# A nanobody against a hemerythrin-like domain

The target is a hemerythrin-like domain-containing protein from Micromonosporaceae, and the sequence may cover just one domain of it.

Target sequence: MEAFQTIVSPDIVDVLRAEHLRIRQLCDDVRDQKRGALAALRHAVHLHQLGESAVAHPAVRNSGPAGDAIARACQAQGAELERTVTELERRGFDDGLAAVNRALLDHVTRQERDEFPLLRRHVSTQRLHMMSGTMHDVRVMAG

The binder is a 113-residue nanobody, numbered sequentially along the chain rather than by an antibody scheme.

Starting nanobody: EVQLVESGGGVVQPGGSLRLSCVASRITDNLNVMAWYRQTPGNQRDWLATIIFETQRLYADSVKGRFTVSRDNAKNTVYLQMNSLRPEDTALYYCRDLLNQYWGQGTLVTVSS

In silico complex, binder last:
Amino acid sequence: MEAFQTIVSPDIVDVLRAEHLRIRQLCDDVRDQKRGALAALRHAVHLHQLGESAVAHPAVRNSGPAGDAIARACQAQGAELERTVTELERRGFDDGLAAVNRALLDHVTRQERDEFPLLRRHVSTQRLHMMSGTMHDVRVMAG
Amino acid sequence: EVQLVESGGGVVQPGGSLRLSCVASRITDNLNVMAWYRQTPGNQRDWLATIIFETQRLYADSVKGRFTVSRDNAKNTVYLQMNSLRPEDTALYYCRDLLNQYWGQGTLVTVSS
């Protein structure tokens, strides 16, 4: 099978939006004290940030100065989200989870309103599908 | 069409060092998400290292501690510093633009005992 063939499938924006929903569910699972939920949340947030850094942010920054500003803001919010997840236990359960939920809301809102529309406007459909493959490859590389 | 050009390959003795370079043919093409691979005859290309901008670097277990990937934005160049080279590091080395899916033509590294 040839890598990076364009097929009728979810593009990188569809994949990342689905990950936002999964991360929200994992935050609810942590709130409900489900076994293993915090480890799953940490892992999901880490892979999400790595994927965005590998494909979404670079492509949006390449679209010009407005895109550069948007992608840098989203990157900073994603880094803040990962920091709040890492510090959740140290802050205490209630305060830590509140910080995660706020950071998640800020990040998702900015991406879905500003970054993802710009990505779809400036990146061809074929390349958006190729980016899904690139994101998968980078996540495998990271282990 | 962007072309990637690797350089810096050559013949070294075991324990030696080499630095490979990868440049894009067009200055306007950013090398933001780049990886290094190597290939020996009869085998698939093996991934070695990936650099995402200046700050995030990933390595295959087989080269951790010996190889370092880096970039110089002013020169639009990505490097692979290879230290403590072994005969099994002998291969054709490729850079790859992961975002745009371009490969270079490769540069040969020979580590002879």

The site is helical and draws on target residues between H46 and Q75 and between R127 and A142. Every structure and every change in binding described here is computed, and none is measured in the lab. Each variant is built on the current lead and compared with it, beginning with the starting nanobody.

## CDR3 and the target's T134

What does L99P do, when the binder's leucine rests against target V55?

Prediction: Binding stays about the same, and the lead is unchanged. Proline only grazes target A54, R127 and T134, and binder L98 loses its backbone hydrogen bond to T134. That bond seems dispensable here.

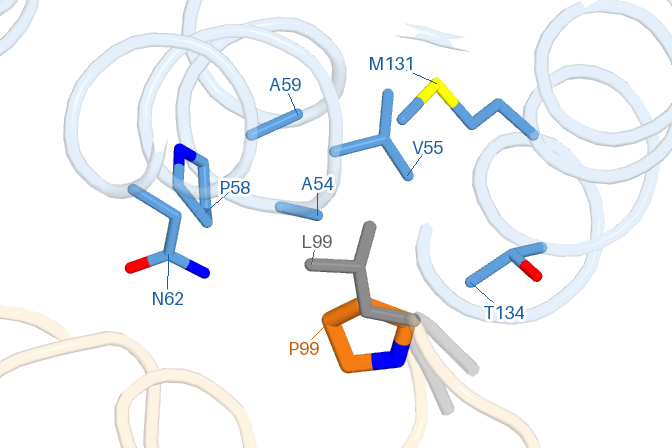
L99P near target A54, V55 and T134, with the old side chain gray, the new one orange and target residues blue. Here and below, any dashes link polar atoms that lie close in one sampled model; only those that persist from model to model count as bonds in the text.

What about L98N? This leucine lies against target M141 and bonds to T134 through its backbone.

Prediction: The variant is predicted to bind much more weakly, with no reliable placement on the target. A polar amide is probably a poor partner for the nonpolar methionine.

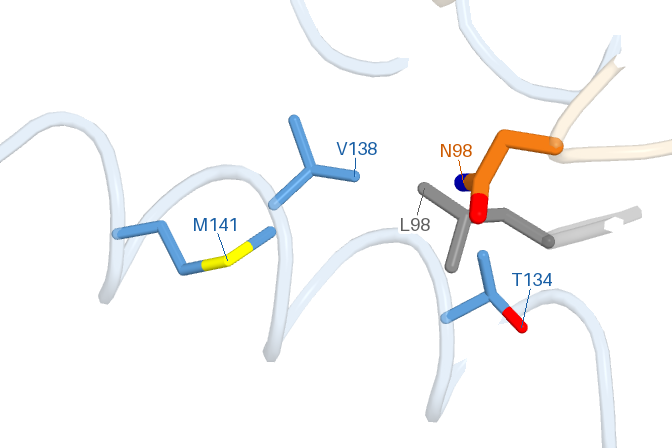
L98N with target T134, V138 and M141.

## CDR2 and the neighboring loops

How do F53L, Q56M and R96E fare together? Binder F53 leans on target P58 and R61, while Q56 brushes target L50 and R96 brushes target D137.

Prediction: Together they are predicted to bind more weakly, and the docking is uncertain. Losing the aromatic ring could matter, as could placing a negative charge near D137, but the effects cannot be separated.

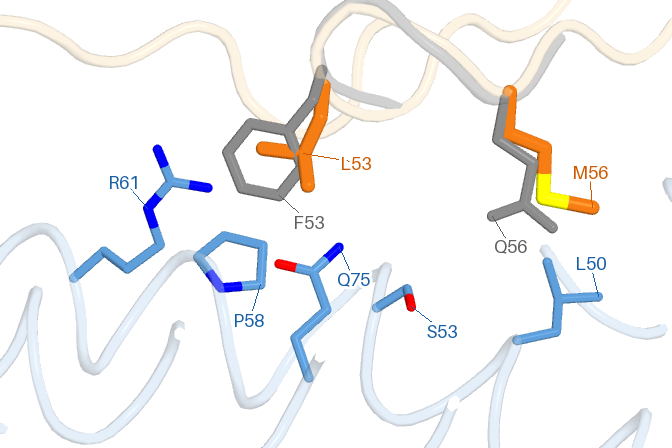
F53L and Q56M, with the variant laid onto the earlier design's pose, near target L50, P58 and R61.

And Q56K alone, replacing the glutamine that just reaches target L50?

Prediction: It is predicted to bind more weakly. Lysine makes fuller contact with L50, so the contacts do not explain the loss. A positive charge may sit uneasily beside that nonpolar residue.

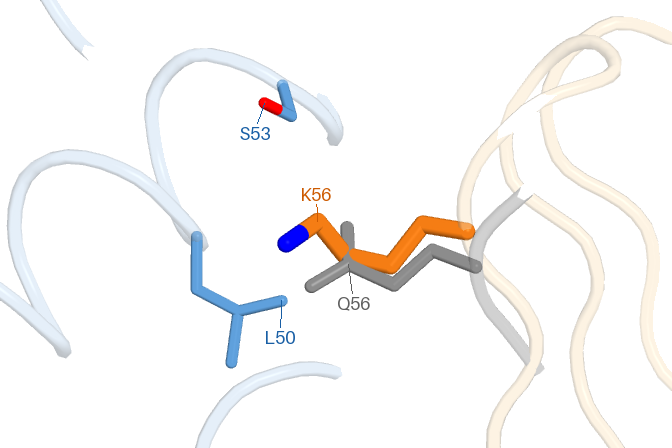
Q56K beside target L50 and S53.

What follows from V33I, T50I and R96G? Binder V33 meets target A54 and P58, T50 meets target M141, and R96 lightly touches target D137.

Prediction: Much weaker binding is predicted, and no dependable complex emerges. Two larger branched side chains might crowd the interface, or glycine might loosen CDR3. No single mutation can be blamed.

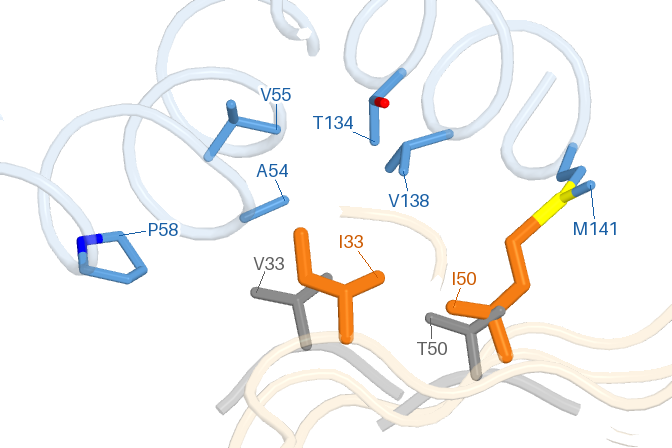
V33I and T50I among target A54, P58, V138 and M141.

What if F53W enlarges the ring that lies against target P58 and R61?

Prediction: This variant is predicted to bind more tightly and becomes the current lead. Tryptophan gives up P58 but spans target H57, R61, A71 and R72, while binder N32 gains a hydrogen bond to target N62. The broad indole probably suits this patch because histidine and arginine offer flat faces for an aromatic ring to cover.

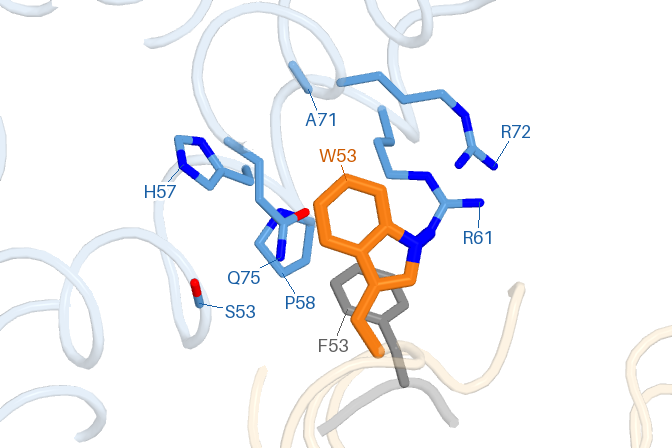
F53W among target H57, P58, R61, A71 and R72.

How does the combination W53Y, T55Y and L58W compare? Binder W53 covers the patch just described, T55 skims target Q75, and L58 contacts target M141 and A142.

Prediction: It is predicted to bind far more weakly and cannot be positioned with confidence. It shrinks the ring at 53 while adding bulk at 55 and 58, and any of these changes could spoil the fit.

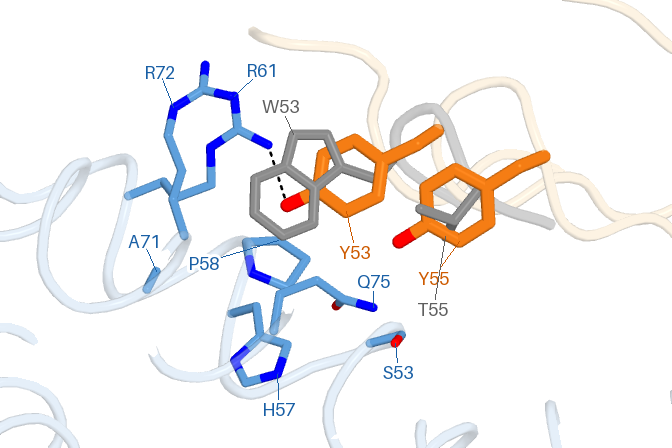
W53Y and T55Y near target H57, R61, R72 and Q75.

## CDR1 and the surface from A54 to N62

What happens with D29F, N32D and V33L? Binder D29 has no lasting target contact, N32 touches target P58 and hydrogen-bonds to N62, and V33 meets target A54 and P58.

Prediction: The trio is predicted to bind more tightly, and all three mutations are carried forward. D32 keeps P58 and forms a salt bridge with target R61, L33 links target A54 to V138, and F29 makes no consistent contact. Binder T55 settles against target Q75, while L98 loses its backbone bond to target T134 and L99 loses a contact with target M131. Charge pairing and longer hydrophobic reach are both plausible gains, though this variant cannot divide the credit.

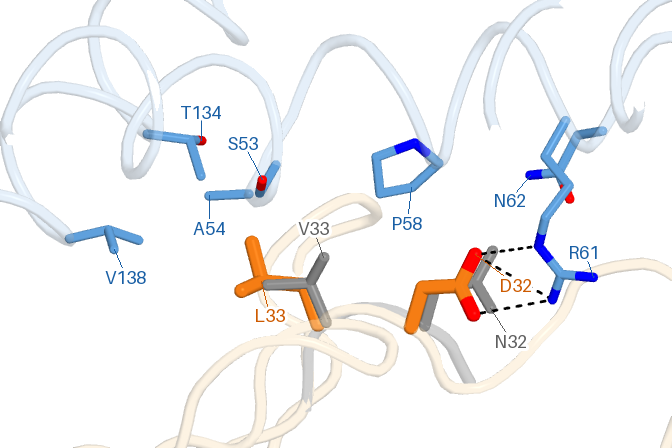
V33L and N32D with target A54, P58, R61, N62 and V138.

Does shape alone matter, as in L33I, where the leucine touches target A54 and V138?

Prediction: The isomer is predicted to bind much more weakly. Isoleucine keeps A54 but misses V138. Binder W53 also loses target A71 and R72, and T55 loses target Q75, although L98 regains its backbone bond to target T134. Branching next to the backbone probably shortens the useful reach and shifts how the nanobody sits.

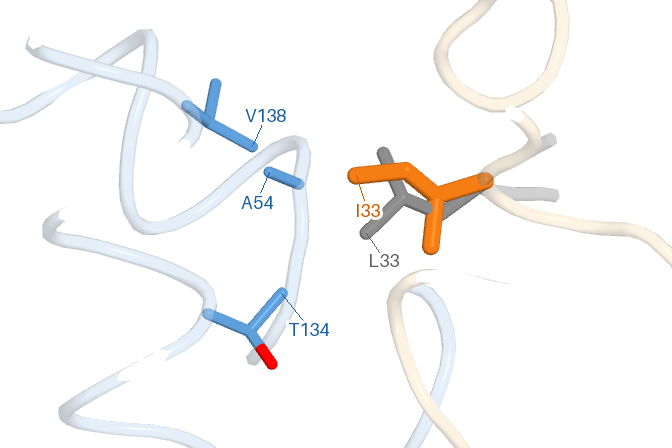
L33I with target A54, T134 and V138.

What of N30E, L33V and L98K? Binder N30 hydrogen-bonds to target N62, L33 spans target A54 and V138, and L98 lies on target M141.

Prediction: Binding is predicted to be far weaker, with no trustworthy pose. Valine is shorter than leucine, lysine brings charge to a nonpolar contact, and glutamate may disturb the bond to N62. Their separate costs are unknown.

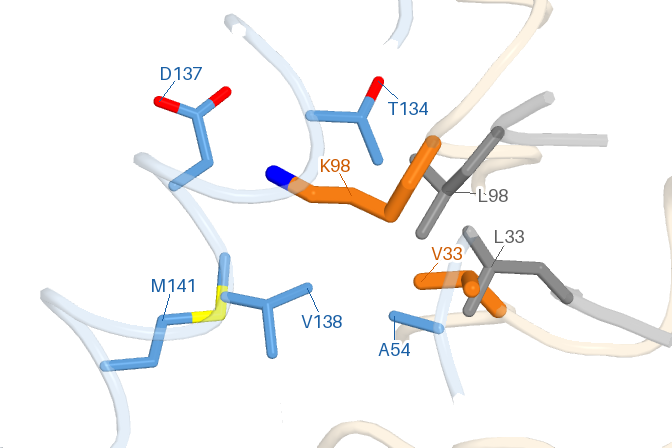
L33V and L98K near target A54, D137, V138 and M141.

## Side chains across the three loops

What does L98M do to the leucine's contact with target M141?

Prediction: With methionine, the nanobody is predicted to bind more tightly, making this the current lead. M98 keeps M141 and adds contact with target T134. Unlike the asparagine tried earlier it is nonpolar, and its flexible, unbranched chain probably follows the helix surface better than leucine does.

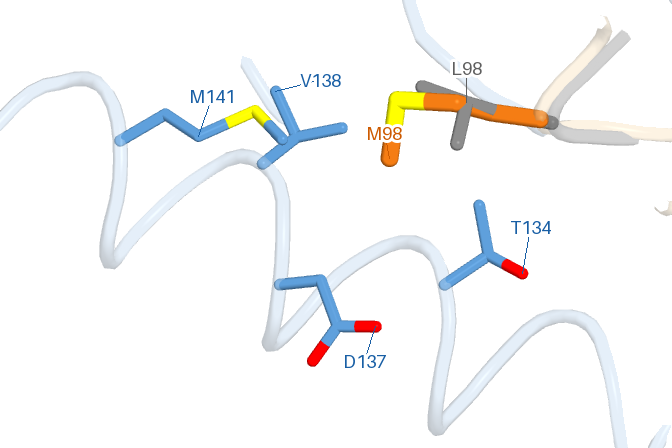
L98M beside target T134, D137, V138 and M141.

And W53Y on its own? In the current lead, the tryptophan touches target H57, R61, A71, R72 and Q75.

Prediction: The tyrosine variant is predicted to bind more weakly. It retains only R61 and Q75. Binder E54 loses its salt bridge with target R72, and T55 comes away from Q75. As with phenylalanine, a single ring appears too small to cover the patch.

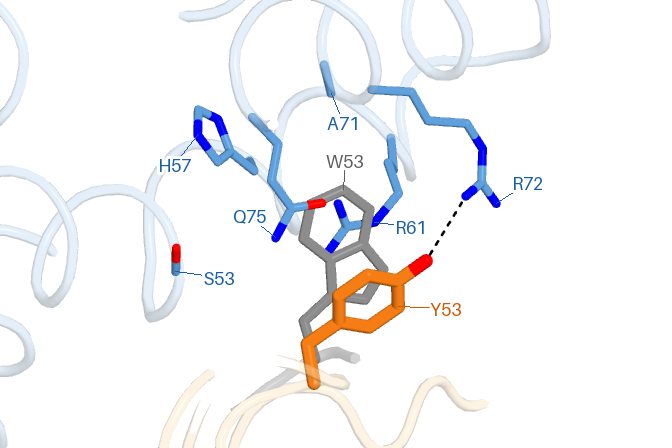
W53Y among target H57, R61, A71, R72 and Q75.

How does L99I fare, now that the leucine contacts target V55 and P58?

Prediction: Weaker binding is predicted. Isoleucine only skims target P58 and R127, and binder N100 loses its hydrogen bond to R127. Proline also gave up V55, in an earlier lead and at no clear cost, so the lost bond or the changed surroundings may matter more than that contact.

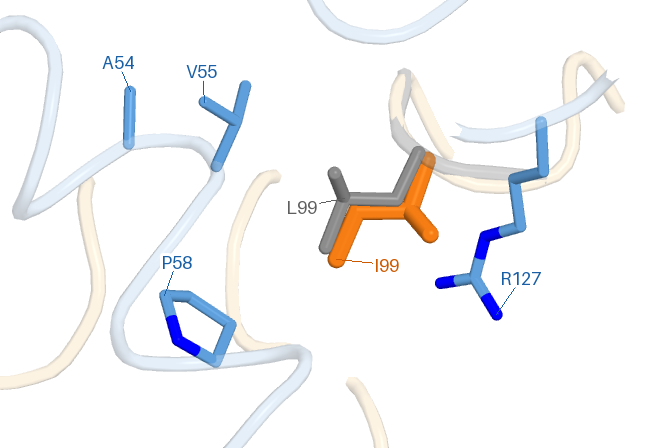
L99I near target V55, P58 and R127.

What comes of D32F, when the aspartate touches target P58 and R61 and forms a salt bridge with the latter?

Prediction: This variant is predicted to bind much more weakly. Phenylalanine contacts target P58, R61 and N62, and binder Q101 gains contact with target M130. But the salt bridge is gone, binder N30 loses its bond to N62, and W53 loses target H57 and A71. The ring probably displaces its neighbors while leaving the arginine without its charged partner.

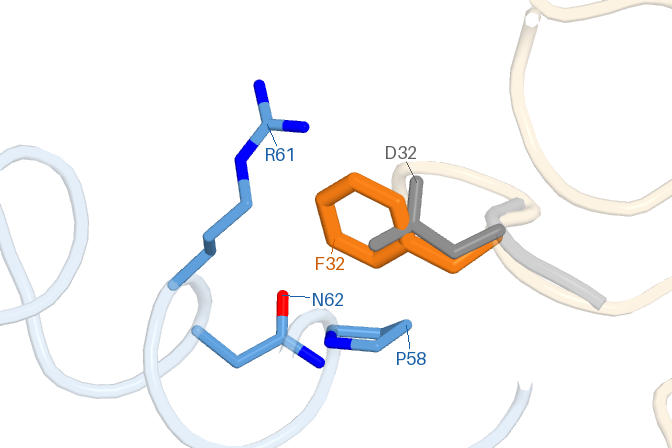
D32F beside target P58, R61 and N62.

## The surface around A142, and CDR1 again

What is the effect of F29M, L58Y and N100L? Binder F29 now brushes target N62, L58 rests on target A142, and N100 hydrogen-bonds to target R127.

Prediction: The three together are predicted to bind far more weakly. Y58 keeps A142 and adds target L50, but M29 has no stable contact, L100 merely grazes R127, and binder T55 loses target Q75. A leucine side chain cannot accept a hydrogen bond, which makes position 100 a suspect, though it is not tested alone.

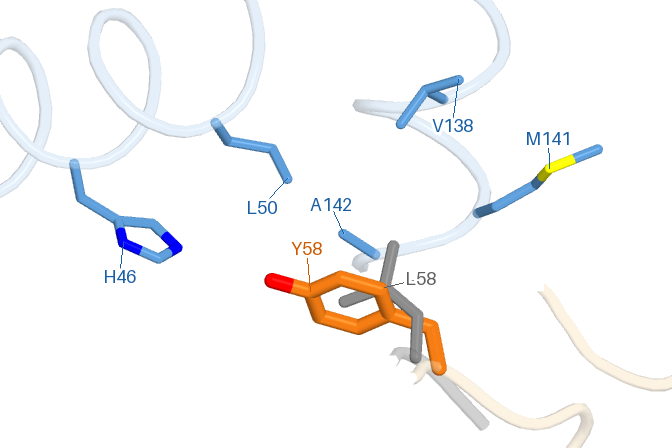
L58Y with target L50, V138, M141 and A142.

What about L58N alone, replacing the leucine that sits against target A142?

Prediction: Asparagine is predicted to bind much more weakly, and the variant finds no convincing position. Alanine's methyl group offers an amide nothing to bond with, so this small contact probably needs a nonpolar partner.

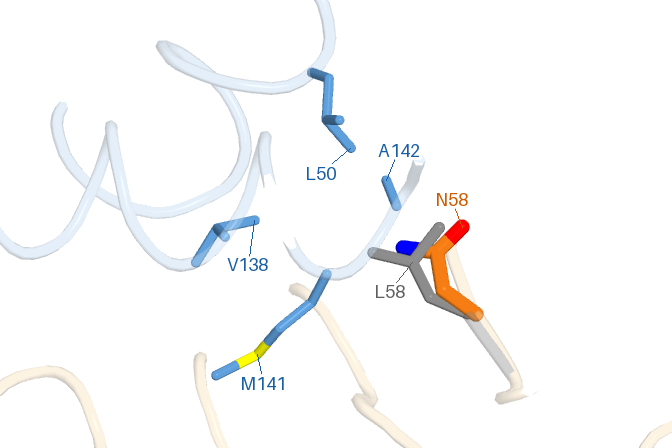
L58N near target L50, M141 and A142.

How do N30G, D32N and M98L compare with the lead? Binder N30 bonds to target N62, D32 touches target P58 and pairs with R61, and M98 covers target T134 and M141.

Prediction: They are predicted to bind much more weakly. G30 has no persistent contact, N32 keeps only P58, and L98 keeps only M141. The return to leucine undoes an earlier gain, but the share due to the lost hydrogen bond and salt bridge is unresolved.

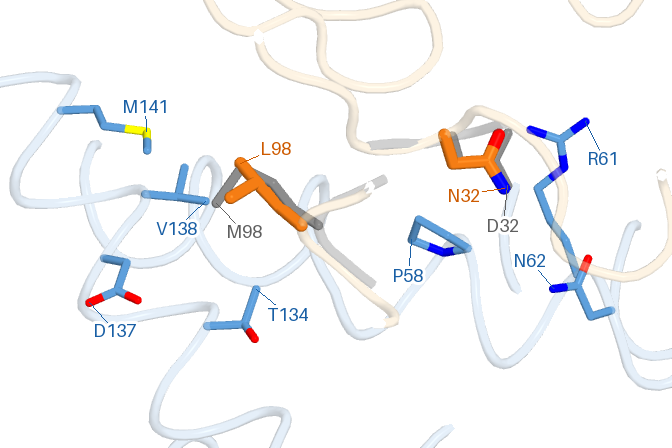
M98L and D32N with target P58, R61, T134 and M141.

What does L33P do where the leucine bridges target A54 and V138?

Prediction: Far weaker binding is predicted. Proline just reaches target A54 and T134. Binder L31 and W53 gain contact with target P58, and M98 gains a backbone bond to T134, but N30 loses its bond to target N62 and D32 loses both P58 and its salt bridge with target R61. Like isoleucine, proline misses V138, and its rigid ring may also reshape CDR1.

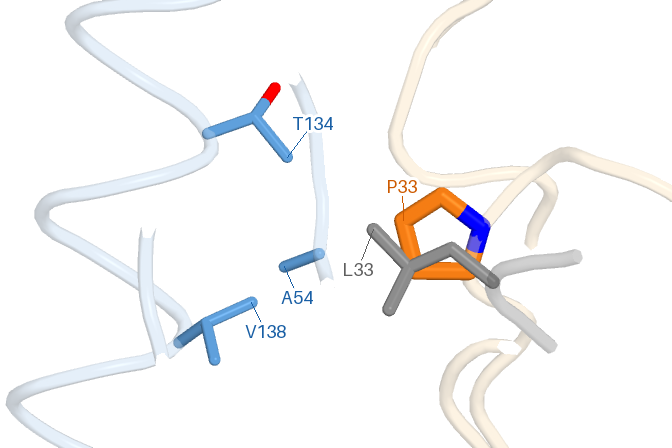
L33P with target A54, T134 and V138.

## What the target wants

The best design overall carries D29F, N32D, V33L, F53W and L98M. It is predicted to bind much more tightly than the starting nanobody, and its interface is modelled with confidence.

Final nanobody: EVQLVESGGGVVQPGGSLRLSCVASRITFNLDLMAWYRQTPGNQRDWLATIIWETQRLYADSVKGRFTVSRDNAKNTVYLQMNSLRPEDTALYYCRDMLNQYWGQGTLVTVSS

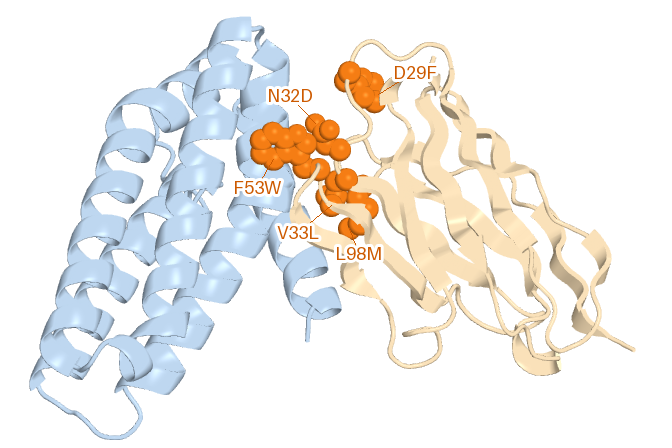
The whole final complex, with the target pale blue, the binder pale orange and the side chains that differ from the start as orange spheres.

The predictions favor nonpolar side chains of particular shapes. At binder position 33, leucine reaches both target A54 and V138. At 98, methionine covers target T134 and M141. Leucine at 58 suits target A142, and leucine at 99 meets target V55 and P58. Position 53 calls for tryptophan, broad enough to span target H57, R61, A71, R72 and Q75. Binder W47, I52 and T55 add contacts with the target, though none is varied alone.

Around these, the favored design keeps polar partners. Binder D32 and E54 form salt bridges with target R61 and R72, and binder N30 and N100 hydrogen-bond to target N62 and R127. Of these four positions, only 32 is mutated by itself. The binder's F29 has no demonstrated role.

The predictions argue against asparagine at binder positions 58 and 98, isoleucine at 33 and 99, proline at 33, phenylalanine at 32, lysine at 56 and a smaller ring at 53. They also caution against chasing a single new contact: the backbone bond from binder position 98 to target T134 returns in two variants that are predicted to bind much more weakly.